# Antibody variants against an SgcJ/EcaC family oxidoreductase

The target is an SgcJ/EcaC family oxidoreductase from Actinomycetes: MAAQDQKNEETAVLDVVNGVHEAWSKNDADVFVADYLENATATVPGSFMESREQIHGSMTFLFNGPMKGTSASQKVRDVRFPSDETAVVITETGVLIPGESVAPPERTAYATWVLVKQDGHWKLAAYCNSPTVGPGPR

The starting antibody Fv, numbered sequentially along each chain, is: VH: QVQLVQSGAEVKKPGASVKVSCKAFGYTISMSLIHWVRQAPGQGLEWVGWIYFFTGKTRYAQKFQGRVTMTRDTSISTAYMELSRLRSDDTAVYYCARQYTFNSGRRMDYWGQGTMVTVSS VL: DIQMTQSPSSVSASVGDRVTIACQASQSIGKNLNWYQQRPGKAPQLLIYKASNLQSGVPSRFSGSGSGTDFTLTINSLQPEDFATYYCQQGYTNSYTFGGGTKLEIK

Modelled complex:
């Protein structure tokens, strides 16, 4: 992959990841899942979502209640291309309540995003995260 | 293992307020809804509301809107339910119960031992 | 709010019997239905989540089925420790509701 082509691909991949965080900040579950594959998975502590439909249902629930009015932050830590049609993105992500500019550690996680290129478009195949704060009461 | 431990029994007069606590042990509670569910003597379970520990957001059953306030203290992993303007038909056991936010079926998988609140003149 | 109707309100049965308890939602809730057991003097305990999944540690004689508005809890080969009250609960919306309960009495 030529250097300019890889920079273009990094931009395209990050546009997908950033689009998910933008959808969070609008509390928009439809847009949140728009670039997920139908069989995409999401794994977070205590939950394994096995499809775009299950991810959409979870985000709809959250945005209509527990997460309503929240926004998301992210810091990209790494973008890698194991092949021309596979990307791995590592982010440090956080959930913000109104008035915050930085998420506290208890609302942050390291996230791994796996994307595949289909018909010239990058799609999310898998998402997982690990909270930055370990289990148990503090 | 996850454990929810509630404050002790309360006896109150009509018109007073009560505040029940629910402390979590053995798990980081930040990604949990803490539900409050009550049960009057000989009666079924009645959902009072939830607080999301992560954001502090709340939802109350319509019946309790205006009389219930749910709060949390993240530094001690503790949720609270305060019920005001008590009347005799508020006499019940009040349970807290945990739901992890992404769990299937939105199920309440861990329950506190219950707190008896008696309202009598 | 979504109303949850349980039937019967009580049932008497013998050890070894098969018992079925019904729960009906006032609108479709998909599979977002959970079942709880409450023994006398104890807190409720989760039995079945998302209509048909057994919670860890629950004996295999318990099963659940249904989708949409109609759900059942079945206990095969009833045991003495199954004497309890059973509740269904919907988690489809952010305003949760329980059924009225079914008291299972062992003859």
């Amino acid at each position: 992959m030529a250097a300019q082509d890889q920079k273009n691909e990094e931009t395209a991949v990050l546009d997908v990841v950033n689009g998910v965080h933008e959808a969070w900040s609008k509390n928009d579950a439809d847009v949140f899942v728009a670039d997920y594959l139908e069989n995409a998975t999401a794994t977070v502590p205590g939950s394994f979502m096995e499809s775009r439909e299950q991810i959409h249902g979870s985000m709809t629930f959250l945005f209509n209640g527990p997460m309503k009015g929240t926004s998301a932050s992210q810091k990209v830590r790494d973008v890698r291309f194991p092949s021309d049609e596979t990307a791995v993105v590592i982010t440090e992500t956080g959930v913000l309540i109104p008035g915050e500019s930085v998420a506290p550690p208890e609302r942050t996680a390291y996230a791994t995003w796996v994307l595949v290129k289909q018909d010239g478009h990058w799609k999310l195949a898998a998402y997982c995260n690990s909270p930055t704060v370990g289990p148990g009461p503090r | 293992q996850v454990q929810l431990v509630q404050s002790g029994a309360e006896v109150k007069k009509p018109g007073a307020s009560v505040k029940v606590s629910c402390k979590a042990f053995g798990y980081t509670i930040s990604m949990s809804l803490i539900h409050w569910v009550r049960q009057a003597p000989g009666q079924g379970l009645e959902w009072v509301g939830w607080i999301y520990f992560f954001t502090g957001k709340t939802r109350y059953a319509q019946k309790f809107q205006g009389r219930v306030t749910m709060t949390r203290d993240t530094s001690i992993s503790t949720a609270y339910m305060e019920l005001s303007r008590l009347r005799s038909d508020d006499t019940a056991v009040y349970y807290c119960a945990r739901q992890y936010t992404f769990n299937s079926g939105r199920r309440m998988d861990y329950w506190g031992q219950g707190t008896m609140v008696t309202v009598s003149s | 709010d979504i109303q949850m109707t349980q039937s019967p309100s009580s049932v008497s049965a013998s050890v070894g019997d098969r018992v079925t308890i019904a729960c009906q939602a006032s609108q479709s809730i998909g599979k977002n239905l959970n079942w709880y057991q409450q023994r006398p003097g104890k807190a409720p305990q989760l039995l079945i989540y998302k209509a048909s999944n057994l919670q860890s540690g629950v004996p295999s004689r318990f099963s659940g089925s249904g989708s949409g508005t109609d759900f059942t809890l079945t206990i095969n080969s009833l045991q003495p420790e199954d004497f309890a009250t059973y509740y269904c609960q919907q988690g489809y919306t952010n305003s949760y509701t329980f059924g009225g309960g079914t008291k299972l009495e062992i003859k």

All structures and effects described here are computed predictions, not experimental measurements.

## Heavy-chain Y52R

In the starting design, the first parent, heavy-chain Y52 in CDR-H2 rests against target P66 and M67. Is the Y52R variant predicted to retain less affinity than the parent?

Yes, far less. The model cannot place this variant reliably on the target. A flexible, charged arginine is probably a poor substitute for a ring on this nonpolar patch.

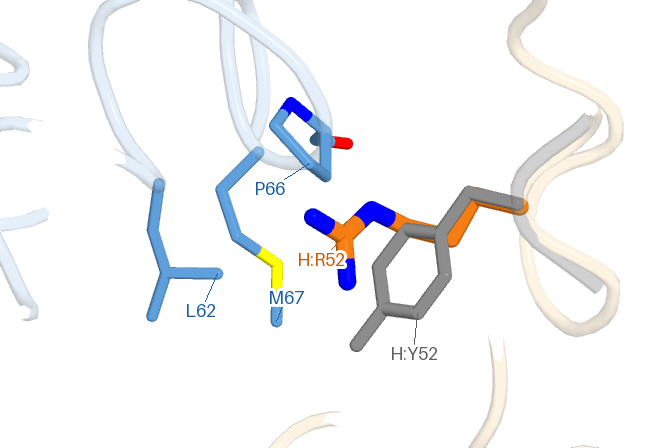
Heavy-chain Y52R is overlaid on the parent's pose near target L62, P66 and M67, with the old side chain gray, the new one orange and target residues blue. Throughout, dashed lines are the polar contacts of just the one model drawn; a bond that most other predictions lack is treated as absent in the text.

## Light-chain Y96I

Light-chain Y96 in CDR-L3 lies against target F61. Is Y96I favourable or unfavourable for predicted binding?

Neither; it looks neutral, and the parent stays. Isoleucine makes no consistent contact, and heavy-chain Y100 stops packing against target P45. New contacts may compensate: heavy-chain L33 meets target F61, and heavy-chain K57 hydrogen-bonds to the target's K68 backbone.

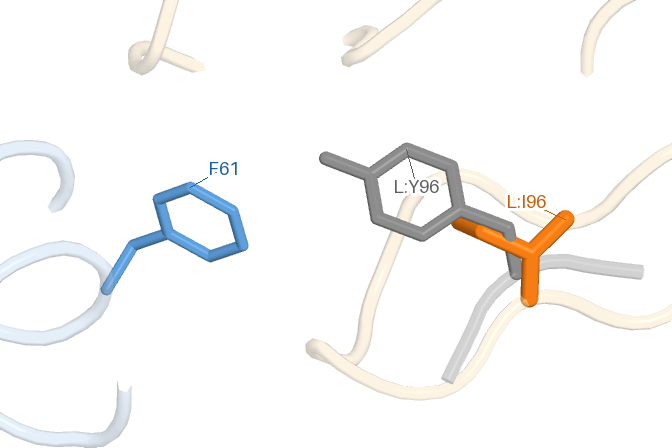
Light-chain Y96I is shown beside target F61.

## Heavy-chain W50L

Heavy-chain W50 in CDR-H2 covers the target's loop residues G65 and P66. With W50L, is modelled binding tightened or loosened?

Greatly loosened, by the look of it, so the change is dropped. No dependable binding arrangement emerges. Leucine is still hydrophobic, but presumably lacks the broad, flat face that suits a glycine and proline surface.

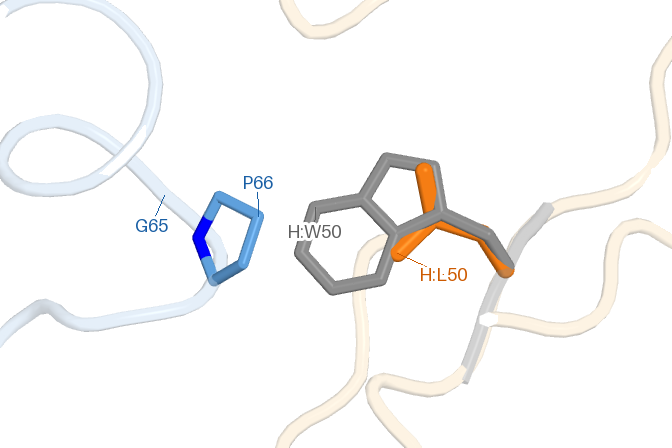
Heavy-chain W50L is overlaid on the parent's pose beside target G65 and P66.

## Heavy-chain T101W

Heavy-chain T101 in CDR-H3 only grazes target F61 and L62. How is predicted binding affected by T101W?

It isn't, really, and threonine stays. Tryptophan reaches target M67, but this added nonpolar contact brings no evident benefit.

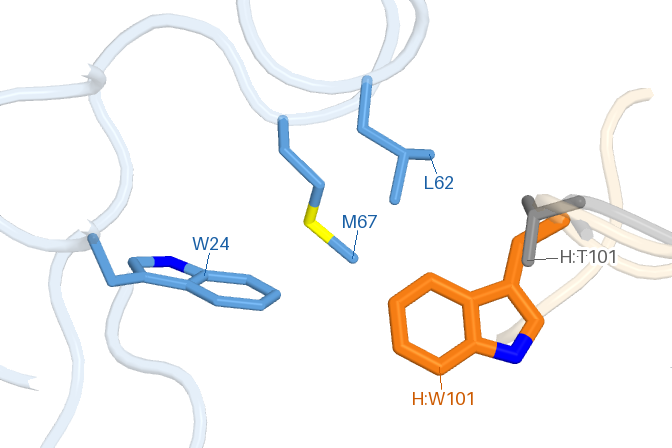
Heavy-chain T101W is shown with target W24, L62 and M67.

## Heavy-chain S30F/Y52I/R106S with light-chain N94I

Heavy-chain S30 skims target E106, and heavy-chain Y52 sits on target P66 and M67. Heavy-chain R106 and light-chain N94 both touch target F61 and hydrogen-bond to the target backbone, at G57 and F61 respectively. Is this variant expected to retain less affinity than the parent?

Yes, much less, and it is set aside. Its position on the target is too uncertain to read contacts from. Losing the ring at heavy-chain 52 or the hydrogen bonds could contribute, but these effects cannot be separated.

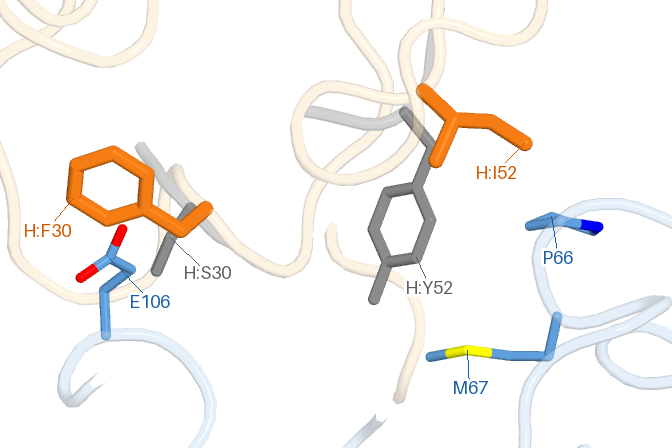
Heavy-chain Y52I and S30F are shown with target P66, M67 and E106.

## Heavy-chain Y27I

Heavy-chain Y27 in CDR-H1 brushes G136 and P137 near the target's C-terminus. Is Y27I predicted to be favourable or unfavourable for binding?

Neither, so the parent stands. Isoleucine only skims target P137, suggesting that this peripheral position contributes little.

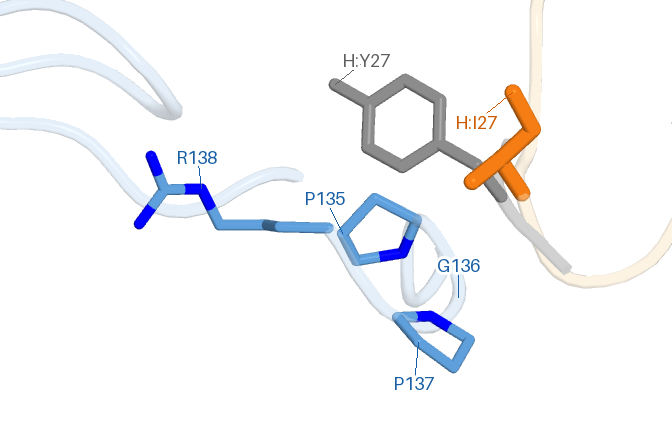
Heavy-chain Y27I is shown beside target P135 through R138.

## Heavy-chain S30Y

Heavy-chain S30 in CDR-H1 makes only glancing contact with target E106. With S30Y, is computed binding tightened or loosened?

Greatly tightened, it appears, and this variant becomes the parent. Tyrosine itself has no consistent contact, but the antibody shifts. Heavy-chain F25, Y27 and K57 now meet target R138, P45 and G65, respectively. Packing is lost between heavy-chain W50 and target G65 and between light-chain N94 and target F61, as is heavy-chain R106's hydrogen bond. The benefit may come from this repositioning, though the contacts do not clearly explain it.

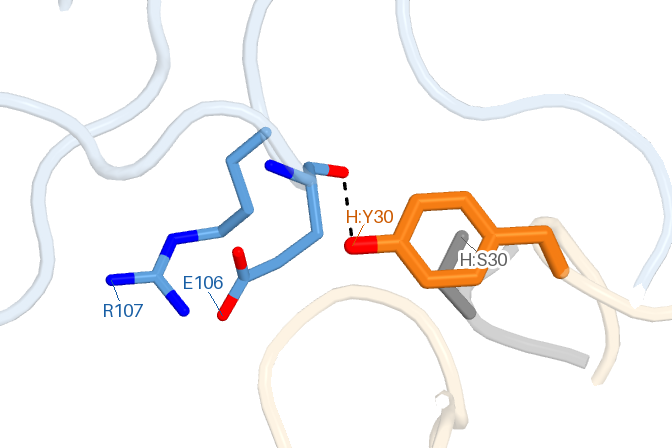
Heavy-chain S30Y is shown near target E106 and R107.

## Heavy-chain Y30A

The parent's heavy-chain Y30 has no regular partner on the target. How does Y30A affect predicted binding?

Hardly at all, and tyrosine is kept. Alanine has no regular partner either. Since so small a residue does as well, the earlier gain may owe more to removing serine than to adding a ring.

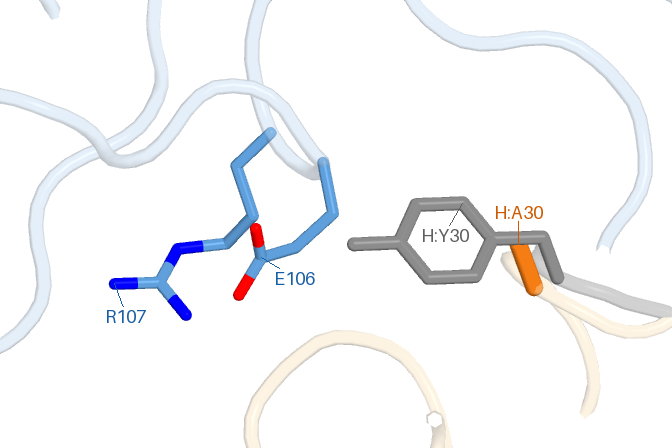
Heavy-chain Y30A is shown near target E106 and R107.

## Heavy-chain Y100N

Heavy-chain Y100 in CDR-H3 lies along target P45, G46 and S47, hydrogen-bonding to the P45 backbone. Is the Y100N variant predicted to retain less affinity than the parent?

No, it holds more and becomes the parent. Asparagine hydrogen-bonds to target S47 and the G46 backbone, so a compact amide seems to suit this polar spot. Other adjustments may help: heavy-chain Y30 now meets target P45 and P131, and the heavy-chain F102 backbone bonds to target S58. Meanwhile, contacts with target P135 and R138 lapse, as does heavy-chain T55's bond to target P66.

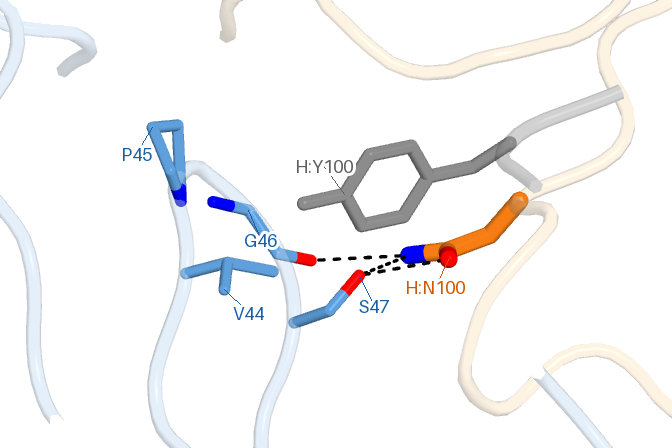
Heavy-chain Y100N is shown with target V44, P45, G46 and S47.

## Heavy-chain Y52F/R106N with light-chain N94H/S95T

Heavy-chain Y52 contacts target P66 and M67, and heavy-chain R106 contacts target F61. Light-chain N94 now hydrogen-bonds to the target's N64 backbone, while light-chain S95 has no lasting contact. Is this combination favourable or unfavourable for modelled binding?

Favourable, and all four changes pass into the parent. Heavy-chain F52 and N106 keep the same partners, so the tyrosine hydroxyl and arginine charge look dispensable. Light-chain H94 hydrogen-bonds to the target's F61 backbone and nestles against F61, N64 and G65, while light-chain T95 stays unengaged. Histidine's polar ring plausibly helps by both bonding and packing, but no variant isolates it.

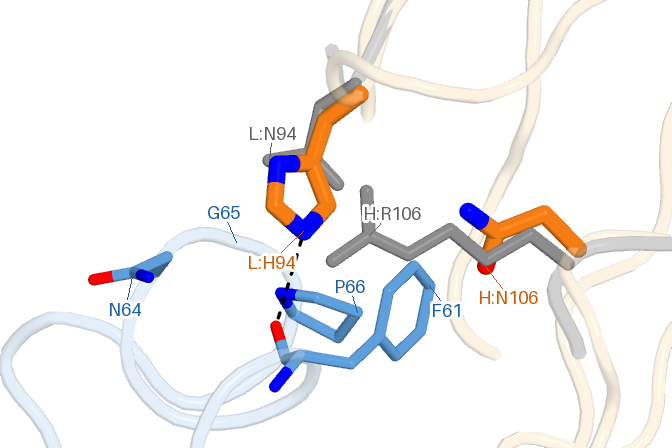
Light-chain N94H and heavy-chain R106N are shown with target F61, N64, G65 and P66.

## Heavy-chain Y27W/Y30F/F52I with light-chain Y96W

Heavy-chain Y30 now hydrogen-bonds to the target's E106 backbone and touches its P131, while heavy-chain Y27 lacks a stable contact. Heavy-chain F52 covers target P66 and M67, and light-chain Y96 grazes target F61. With these changes, is predicted binding tightened or loosened?

Sharply loosened, by the look of it, so the parent remains. The model finds no trustworthy placement. Loss of the heavy-chain F52 ring is one suspect, although the missing heavy-chain Y30 hydroxyl or the bulky tryptophans could also matter.

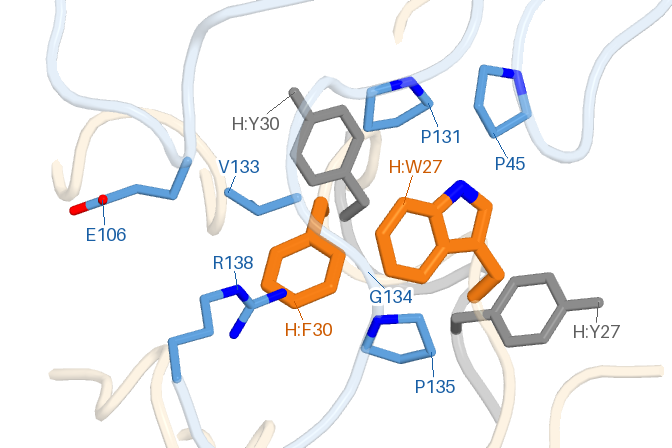
Heavy-chain Y30F and Y27W are shown with target residues including P45, E106, P131 and P135.

## Heavy-chain N106L

Heavy-chain N106 in CDR-H3 leans on target F61. How is computed binding affected by N106L?

It isn't, appreciably, and asparagine stays. Leucine also meets target F61, and heavy-chain F102 adds contact with target S58. The position apparently accepts polar and nonpolar side chains alike.

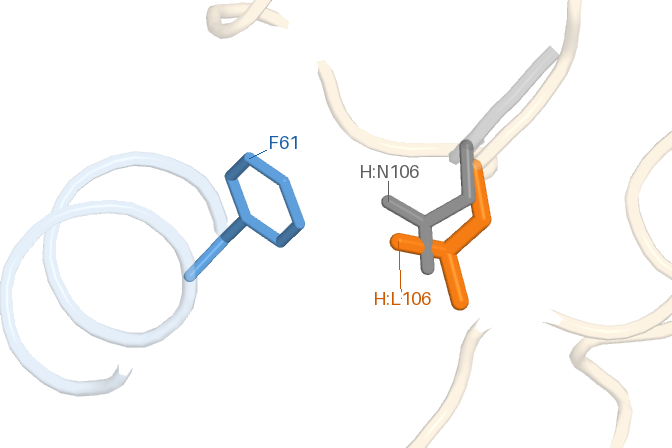
Heavy-chain N106L is shown beside target F61.

## Heavy-chain W50F/F52L/F102I/N103R

Heavy-chain W50 and F52 share target P66, with F52 also on target M67. Heavy-chain F102 spans target V44, S47, M49 and L62, while heavy-chain N103 hydrogen-bonds to target Q54 and, through its backbone, target S58. Is this variant expected to retain less affinity than the parent?

Yes, far less, and it is not kept. Heavy-chain F50 and L52 preserve their partners. Heavy-chain I102 loses target V44 and L62 despite gaining a backbone bond to S58. Heavy-chain R103 merely skims the surface, and heavy-chain N100 loses its bond to target G46. A poorer CDR-H3 fit seems likely, but no single change can be blamed.

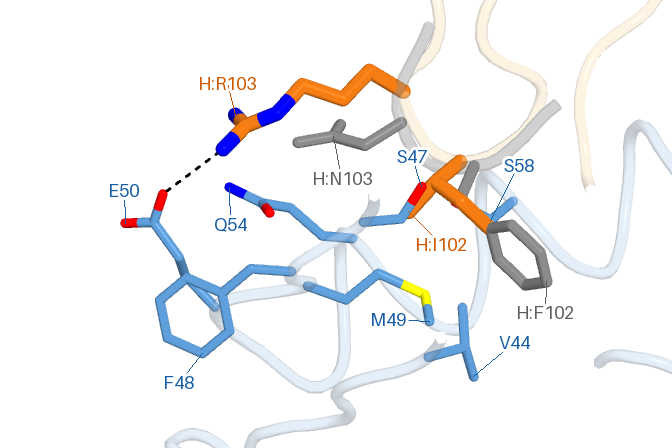
Heavy-chain F102I and N103R are shown with target residues including V44, S47, M49, Q54 and S58.

## Heavy-chain Y27V/F52I/K57M/F102I

Heavy-chain Y27 is unengaged, heavy-chain K57 touches target P66, and heavy-chain F52 and F102 occupy the target's P66/M67 and V44/S47/M49/L62 patches, respectively. Are these changes favourable or unfavourable for predicted binding?

Unfavourable, so the parent stands. Heavy-chain I52 keeps its partners, V27 stays free, and M57 and T55 reach target I97 and M67, respectively. However, heavy-chain I102 again misses target V44 and L62, and heavy-chain Y30 loses its hydrogen bond. Isoleucine may be too short to replace these rings, though the changes are confounded.

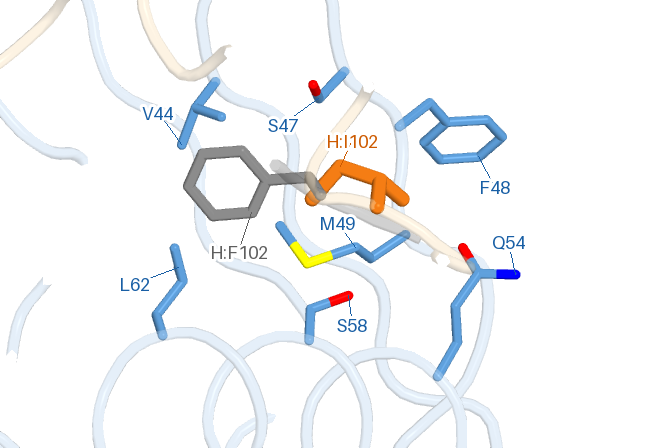
Heavy-chain F102I is shown with target residues including V44, S47, M49 and L62.

## Heavy-chain N103S

Heavy-chain N103 in CDR-H3 rests on target Q54 and hydrogen-bonds to Q54 and S58 in that helix. With N103S, is modelled binding tightened or loosened?

Seemingly neither, and asparagine is retained. Serine holds no persistent contact, so those bonds may add little, perhaps because water can replace them.

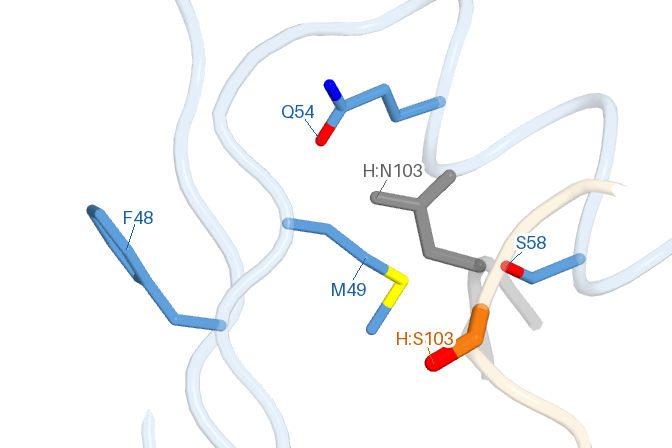
Heavy-chain N103S is shown with target F48, M49, Q54 and S58.

## What this target wants from a binder

The best design carries heavy-chain S30Y/Y52F/Y100N/R106N and light-chain N94H/S95T. It has a confidently modelled interface and is predicted to bind far better than the start.

Its sequence is: VH: QVQLVQSGAEVKKPGASVKVSCKAFGYTIYMSLIHWVRQAPGQGLEWVGWIFFFTGKTRYAQKFQGRVTMTRDTSISTAYMELSRLRSDDTAVYYCARQNTFNSGNRMDYWGQGTMVTVSS VL: DIQMTQSPSSVSASVGDRVTIACQASQSIGKNLNWYQQRPGKAPQLLIYKASNLQSGVPSRFSGSGSGTDFTLTINSLQPEDFATYYCQQGYTHTYTFGGGTKLEIK

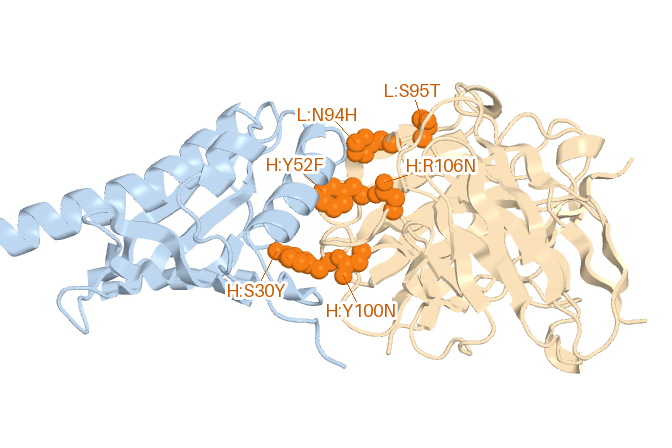
The whole final complex is shown with the target pale blue, the binder pale orange and side chains that differ from the start as orange spheres.

The predictions favour aromatic side chains on the target's nonpolar patches: heavy-chain W50 and F52 over the P66/M67 loop, and heavy-chain F102 across target V44, M49 and L62. Heavy-chain F54, never varied, adds packing against target M67, V95 and R107.

Beside exposed target backbone they favour hydrogen-bonding residues: asparagine at heavy-chain 100 and, less certainly, histidine at light-chain 94. At heavy-chain 30, tyrosine or alanine is preferred to serine. The single changes tried at heavy-chain 27, 101, 103 and 106 and light-chain 96 make little predicted difference, even when contacts come or go.

The predictions argue most clearly against leucine at heavy-chain 50 and arginine at heavy-chain 52. Aliphatic replacements at heavy-chain 52 and 102 also look best avoided, although that evidence comes only from combined changes.